The target is the ribosome-associated translation inhibitor RaiA from Flavobacteriaceae: MDVNFNYVHVKASSRLEEMTKDKLNKLKERYDFLVAAEVFFKTENSSSNEKGRICEIKLSLPGPLIFAASNQENFDQAINKCVSEVRSQLQKRKEKMMSHT

The starting design is a minibinder of 71 residues: GLTDEEIEKLTFAQVIELLKERVRNPNFSLSDEKMELLYRVWWRLWMRRNRERRRRARERGIGGEEDEEDQ

Co-folded model of the target and the binder:
């Protein structure tokens, strides 16, 4: 599936992109109605220590957009959290779509 | 914006591109009515593709029950 990456004050990373694409392509295998994704990697100054690595995922699919965001200690954790959240939303969407006449 | 007639005439590839723009362009939006219409168009085209896929599988000697389920 098509995945676009956007970096806000973050150096581009092929490692993060490959990790994210692998996880999203596995979701596409289960949720065939997925169309595309826009992924954002951001940093922010956190008043609490150890956070400020943000991942945002917007999924394009028929019907309302699916969105997740996570602020974690590192981008790997942020990606994993975002993917888990969008997977939960995708499953609910699939059940709704399959129950629609 | 797009009219109902324009949405009804979209090909599957065009529907896919429209859905992609919806997430890529923060200023792009469709009314709830247009979005419902786009969703119905997508369903029709997607179901046609799935029906064709099952028909081709049947032609390879695999029995099929493609239309028993209907809605």
């Amino acid at each position: 599936m098509d995945v676009n990456f956007n970096y806000v004050h973050v150096k581009a990373s092929s490692r993060l992109e490959e990790m994210t694409k692998d996880k999203l392509n596995k979701l596409k295998e289960r949720y065939d109605f997925l169309v595309a994704a826009e992924v954002f990697f951001k940093t922010e100054n956190s008043s609490s220590n150890e956070k400020g690595r943000i991942c945002e995922i917007k999924l394009s699919l028929p019907g309302p957009l699916i969105f997740a965001a996570s602020n974690q200690e590192n981008f790997d954790q942020a990606i994993n959290k975002c993917v888990s959240e969008v997977r939960s939303q995708l499953q609910k969407r699939k059940e709704k779509m399959m129950s629609h006449t | 914006g797009l009219t109902d007639e324009e949405i009804e005439k979209l090909t599957f590839a065009q529907v896919i591109e429209l859905l992609k723009e919806r997430v890529r362009n923060p200023n792009f939006s469709l009314s709830d009515e247009k979005m419902e219409l786009l969703y119905r168009v997508w369903w029709r085209l997607w179901m046609r593709r799935n029906r064709e896929r099952r028909r081709r599988a049947r032609e390879r000697g695999i029995g099929g029950e493609e239309d028993e389920e209907d809605q």

This document describes structures and binding effects that are computed; none has been measured.

The site combines target strands, which present V35, A36, E38, K58 and S60, with loops bearing D2, D32, F33 and L61 to L65, and with the helical residue M97. From helix 2 of the binder, I16 and L19 rest on target V35, R22 hydrogen-bonds to the backbone of target G63, and V23 lies across the strands. Binder K20 and R24 form salt bridges with target D2, and R24 also pairs with target E38. Helix 3 lays binder M35, Y39, W42 and W43 over a patch formed by target F33, P62, G63 and M97. Each variant is made from, and compared with, the best design so far, called the reference.

The predicted binding call for K20G/R24K is a loss. Glycine removes the side chain that pairs with target D2 and covers target V35 and A36, and it generally destabilizes helices. Lysine keeps the charge at binder position 24 but offers fewer hydrogen bonds than arginine. The variant cannot be placed reliably on the target, so these explanations remain inferences, and the starting design stays the reference.

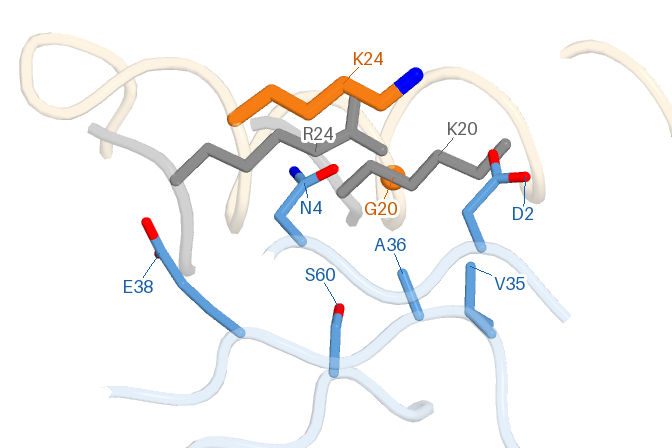
K20G/R24K near target D2, V35, A36 and E38, with old side chains in gray, new ones in orange and target residues in blue. These views use one predicted model apiece and draw its polar contacts as dashes; the description keeps to bonds found in a majority of the models.

Carrying W42F/W46F, the binder is expected to attach far more firmly. Binder F42 keeps the contacts with target F33 and P62 and exchanges M97 for V35. Binder F46 settles against target D32 and F33, where the tryptophan only grazed D32. Nearby, binder Y39 gains a hydrogen bond to the backbone of target G63 and binder W43 reaches target F33, although binder L19 leaves target L61 and P62. The smaller rings may let helix 3 seat better. Both replacements enter the reference.

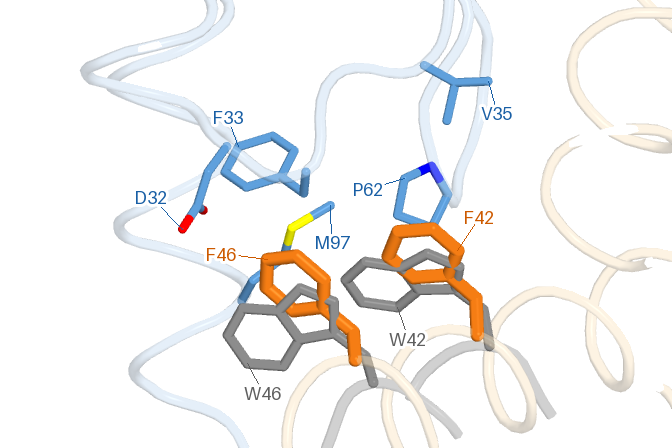
W42F/W46F with target D32, F33, V35, P62 and M97.

L19M/F42W greatly weakens predicted affinity for the target. In the reference, binder L19 and F42 both touch target V35; the variant has no dependable bound arrangement. Restoring the bulky indole plausibly undoes the fit of helix 3, though the more flexible methionine may also contribute.

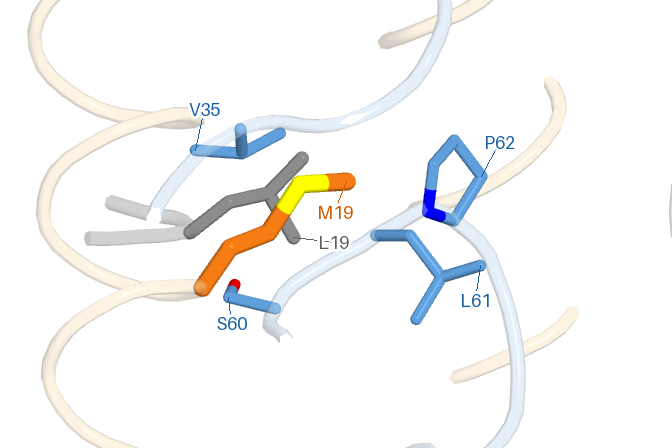
L19M beside target V35, S60, L61 and P62.

After L19R/F42L, the binder shows a large loss in computed affinity relative to the reference. The pair puts a charge where leucine met target V35 and removes the ring lying against target F33 and P62. Either could be costly on a nonpolar patch, but the modelled complex is too uncertain to reveal new contacts.

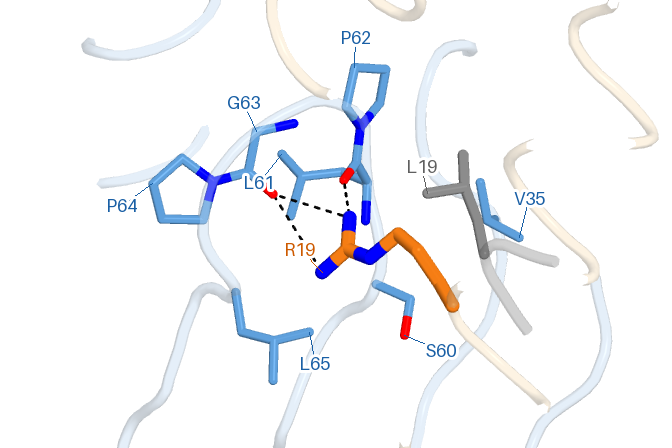
L19R with target V35 and the segment from S60 to L65.

With K20L/F46L, predicted affinity is sharply diminished versus the reference. Leucine cannot reproduce the salt bridge from binder K20 to target D2, nor the flat face that binder F46 offers target D32 and F33. No trustworthy placement emerges, and the two effects cannot be separated.

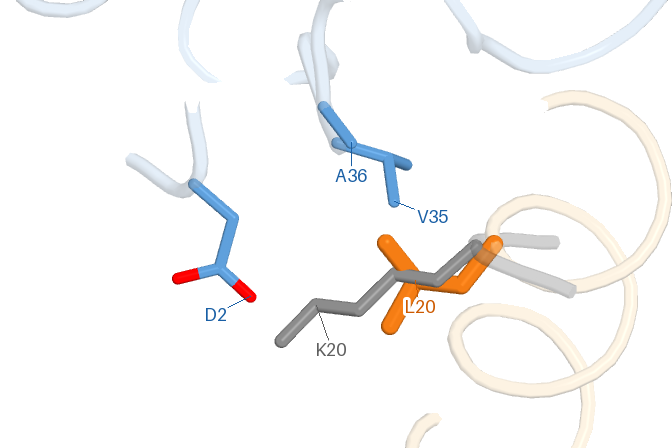
K20L beside target D2, V35 and A36.

If the binder is given L19K/Y39T, it is predicted to bind the target far worse. Lysine brings a charge toward target V35, as arginine did, while threonine removes the ring resting on target P62 and G63 and is less suited to a helix. The new contacts are unresolved, so this reading rests on chemistry alone.

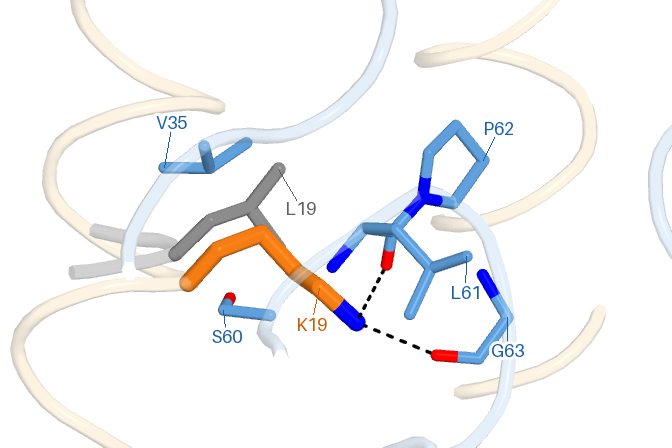
L19K with target V35 and S60 to G63.

For L19Y/Y39D, the computed verdict on binding is a gain. Binder Y19 retains the contact with target V35 and the backbone hydrogen bond to S60, and extends onto target L61 and P62. Binder D39, though much smaller than tyrosine, still touches target P62 and hydrogen-bonds to the backbone of G63. Broader packing at one position with a preserved polar link at the other may explain the gain. The pair is carried forward.

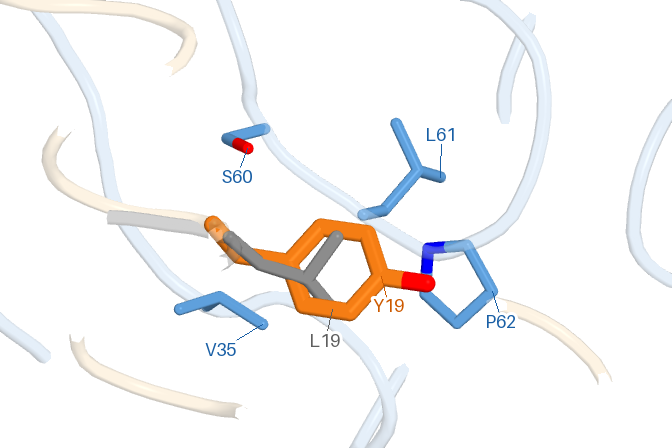
L19Y beside target V35, S60, L61 and P62.

Bearing D39I/F46K, the binder is expected to hold the target far less firmly. An isoleucine side chain cannot hydrogen-bond to target G63, and lysine gives up the aromatic contact with target F33. Any attraction between that lysine and target D32 apparently fails to compensate, although no reliable geometry is available to check this.

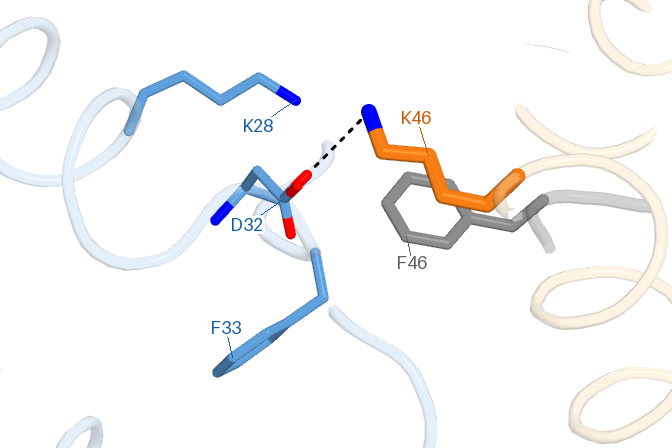
F46K near target K28, D32 and F33.

K20R/N50K improves modelled affinity for the target. Binder R20 keeps the packing and salt bridge that lysine made with target D2. Binder K50 forms a salt bridge with target D32, which asparagine scarcely reached. The added ion pair is the more visible explanation, but arginine may contribute too. This variant becomes the reference.

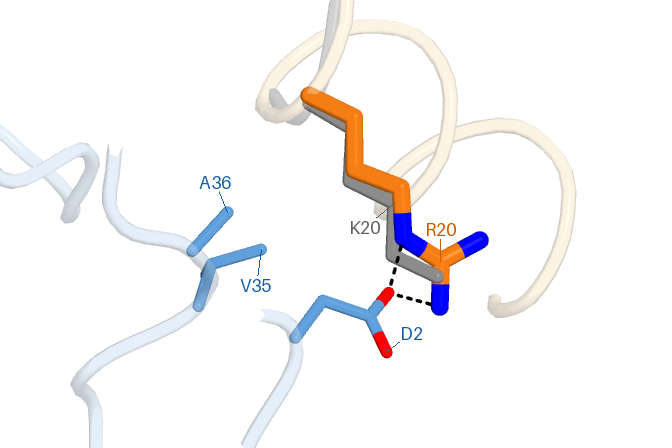
K20R beside target D2, V35 and A36.

After D39E/F46V, the binder is predicted to lose much affinity relative to the reference. Glutamate, one methylene longer than aspartate, stays on target P62 but misses the hydrogen bond to G63. Valine makes no steady contact where phenylalanine met target D32 and F33. Binder K50 also loses its salt bridge, and binder R20 and F42 lose packing against target D2 and V35, respectively, suggesting a wider loosening.

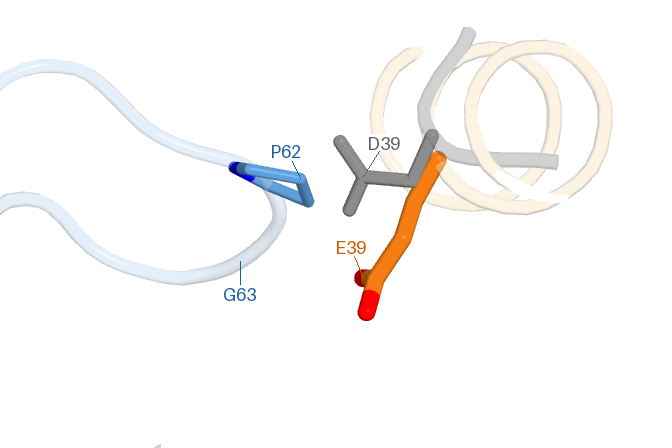
D39E next to target P62 and G63.

For I16L/F46N, computed affinity falls far below that of the reference. Leucine touches target V35 just as isoleucine does, whereas asparagine only brushes target D32 and leaves F33 altogether. The missing ring at binder position 46 is therefore the likelier cause, though it is not tested alone.

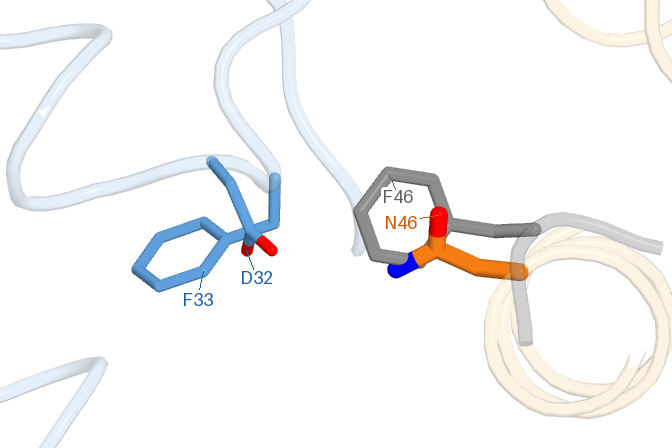
F46N next to target D32 and F33.

Given I16F/R20E, the binder is expected to bind much worse. Binder F16 still meets target V35. Binder E20 touches target A36 but sets a negative charge beside target D2, turning a salt bridge into a probable repulsion. Contacts also lapse between binder V23 and target L65, and between binder F42 and target F33.

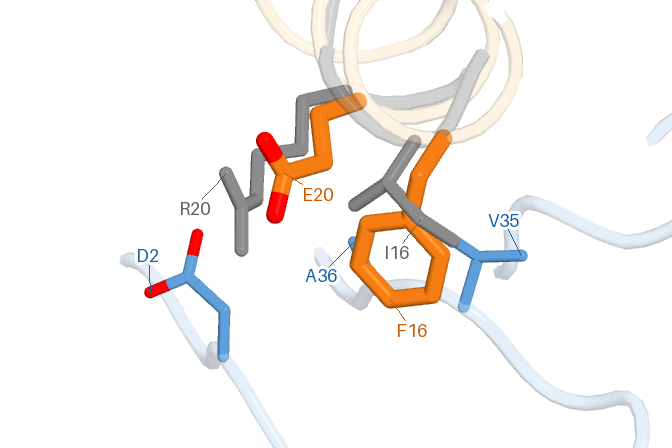
I16F/R20E with target D2, V35 and A36.

The predicted call for R24L/D39E is a loss of binding. Binder L24 trades the salt bridge with target E38 for packing against target N4, and binder E39 again lacks the hydrogen bond to target G63. Binder R20 and V23 also lose packing against target D2 and L65, respectively. Since D39E/F46V fares far worse against the same reference, valine at position 46 probably accounts for part of that larger loss.

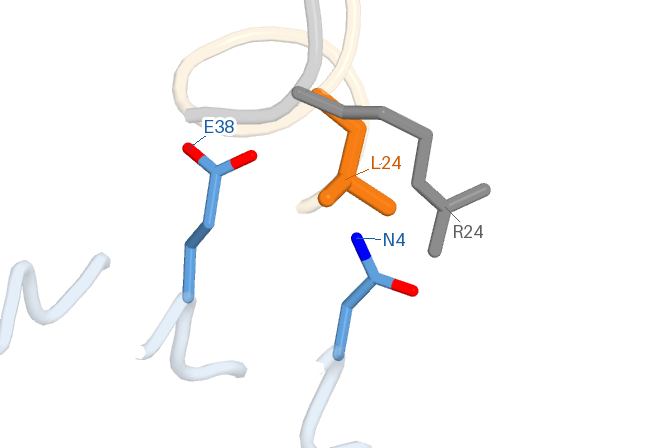
R24L near target N4 and E38.

Carrying Y19L/F46W, the binder is modelled to attach far less firmly. Both replacements restore starting residues. Leucine keeps target V35 and S60 but surrenders L61 and P62, while tryptophan keeps target D32 but loses F33. Packing of binder R20 on target D2 and binder F42 on target V35 also disappears. A larger aromatic at position 46 thus seems a poor substitute for phenylalanine.

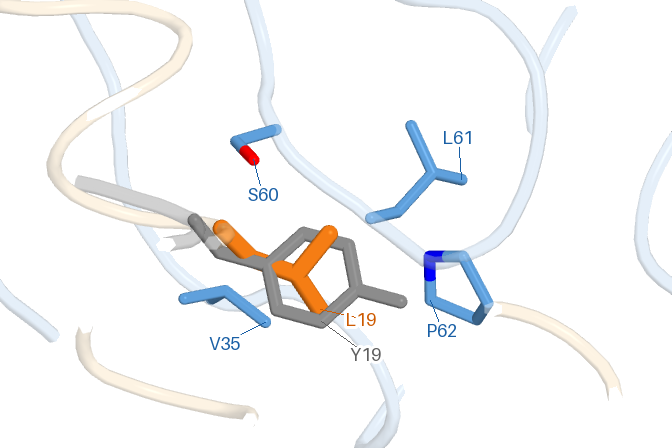
Y19L beside target V35, S60, L61 and P62.

Y19S/V23N severely weakens predicted affinity. Serine touches target S60 and L61 but abandons V35 and P62. Asparagine leaves target L65 and forms hydrogen bonds with target K58, L59 and S60. The binder shifts, bringing its V15 and M35 onto target P62, while its D39 loses the bond to target G63 and its F42 leaves target V35. The new hydrogen bonds, which must compete with water, apparently do not repay the lost nonpolar packing.

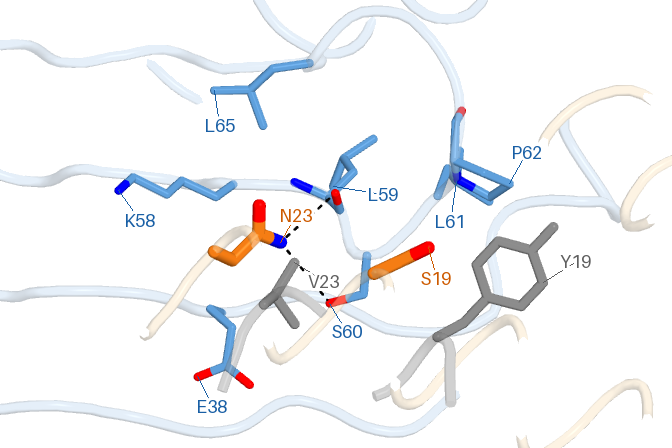
Y19S/V23N with target E38, K58 to P62, and L65.

After R22F/W43M, the binder shows a steep drop in computed affinity from the reference. Binder R22 donates hydrogen bonds to the backbone of target L61 and G63 and rests on L65; phenylalanine has no such donors and hardly reaches L65. Binder W43 spans target F33, P62 and M97, of which methionine retains only P62. Both losses plausibly matter.

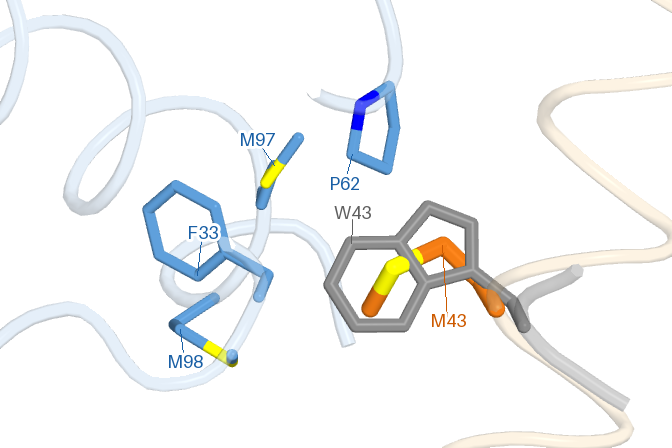
W43M near target F33, P62, M97 and M98.

With V23S/F46M, expected affinity is greatly diminished versus the reference. Serine hydrogen-bonds to target S60 and still touches L65, but lacks valine's packing against target E38 and K58. Methionine reaches target D32 without engaging F33. Once more, an added hydrogen bond seems insufficient to offset reduced packing.

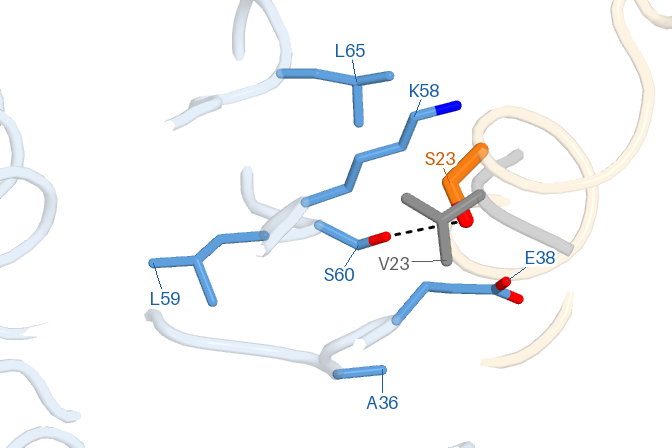
V23S with target A36, E38, K58, L59, S60 and L65.

The best design overall carries L19Y/K20R/Y39D/W42F/W46F/N50K. Its interface is modelled with confidence, and it is predicted to bind far better than the start. Its sequence is: GLTDEEIEKLTFAQVIELYRERVRNPNFSLSDEKMELLDRVFWRLFMRRKRERRRRARERGIGGEEDEEDQ

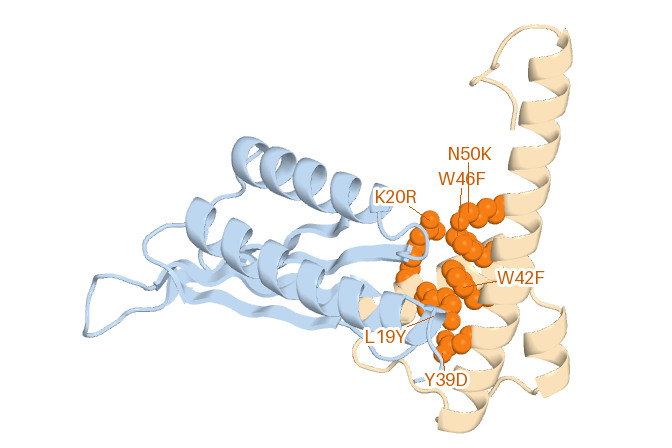
The final complex, with the target in pale blue, the binder in pale orange and side chains that differ from the start as orange spheres.

The predictions favor a binder that covers target F33, V35 and P62 with fitted aromatic rings: tyrosine at binder position 19, phenylalanine at 42 and 46, and tryptophan at 43. Nonpolar I16 and V23 extend the binder's packing across the strands. The target loop around G63 offers backbone hydrogen bonds, met by binder R22 and the short side chain of binder D39. Around this core, positive binder residues complement the target's acids, with R20 facing D2, R24 facing E38 and K50 facing D32.

The predictions disfavor tryptophan or nonaromatic residues at binder positions 42 and 46, positive or small polar residues at 19, and polar residues at 23. They also argue against losing the positive charges at 20 and 24 or the loop hydrogen bonds from 22 and 39. Because every variant changes two positions, each of these preferences is an inference from paired replacements.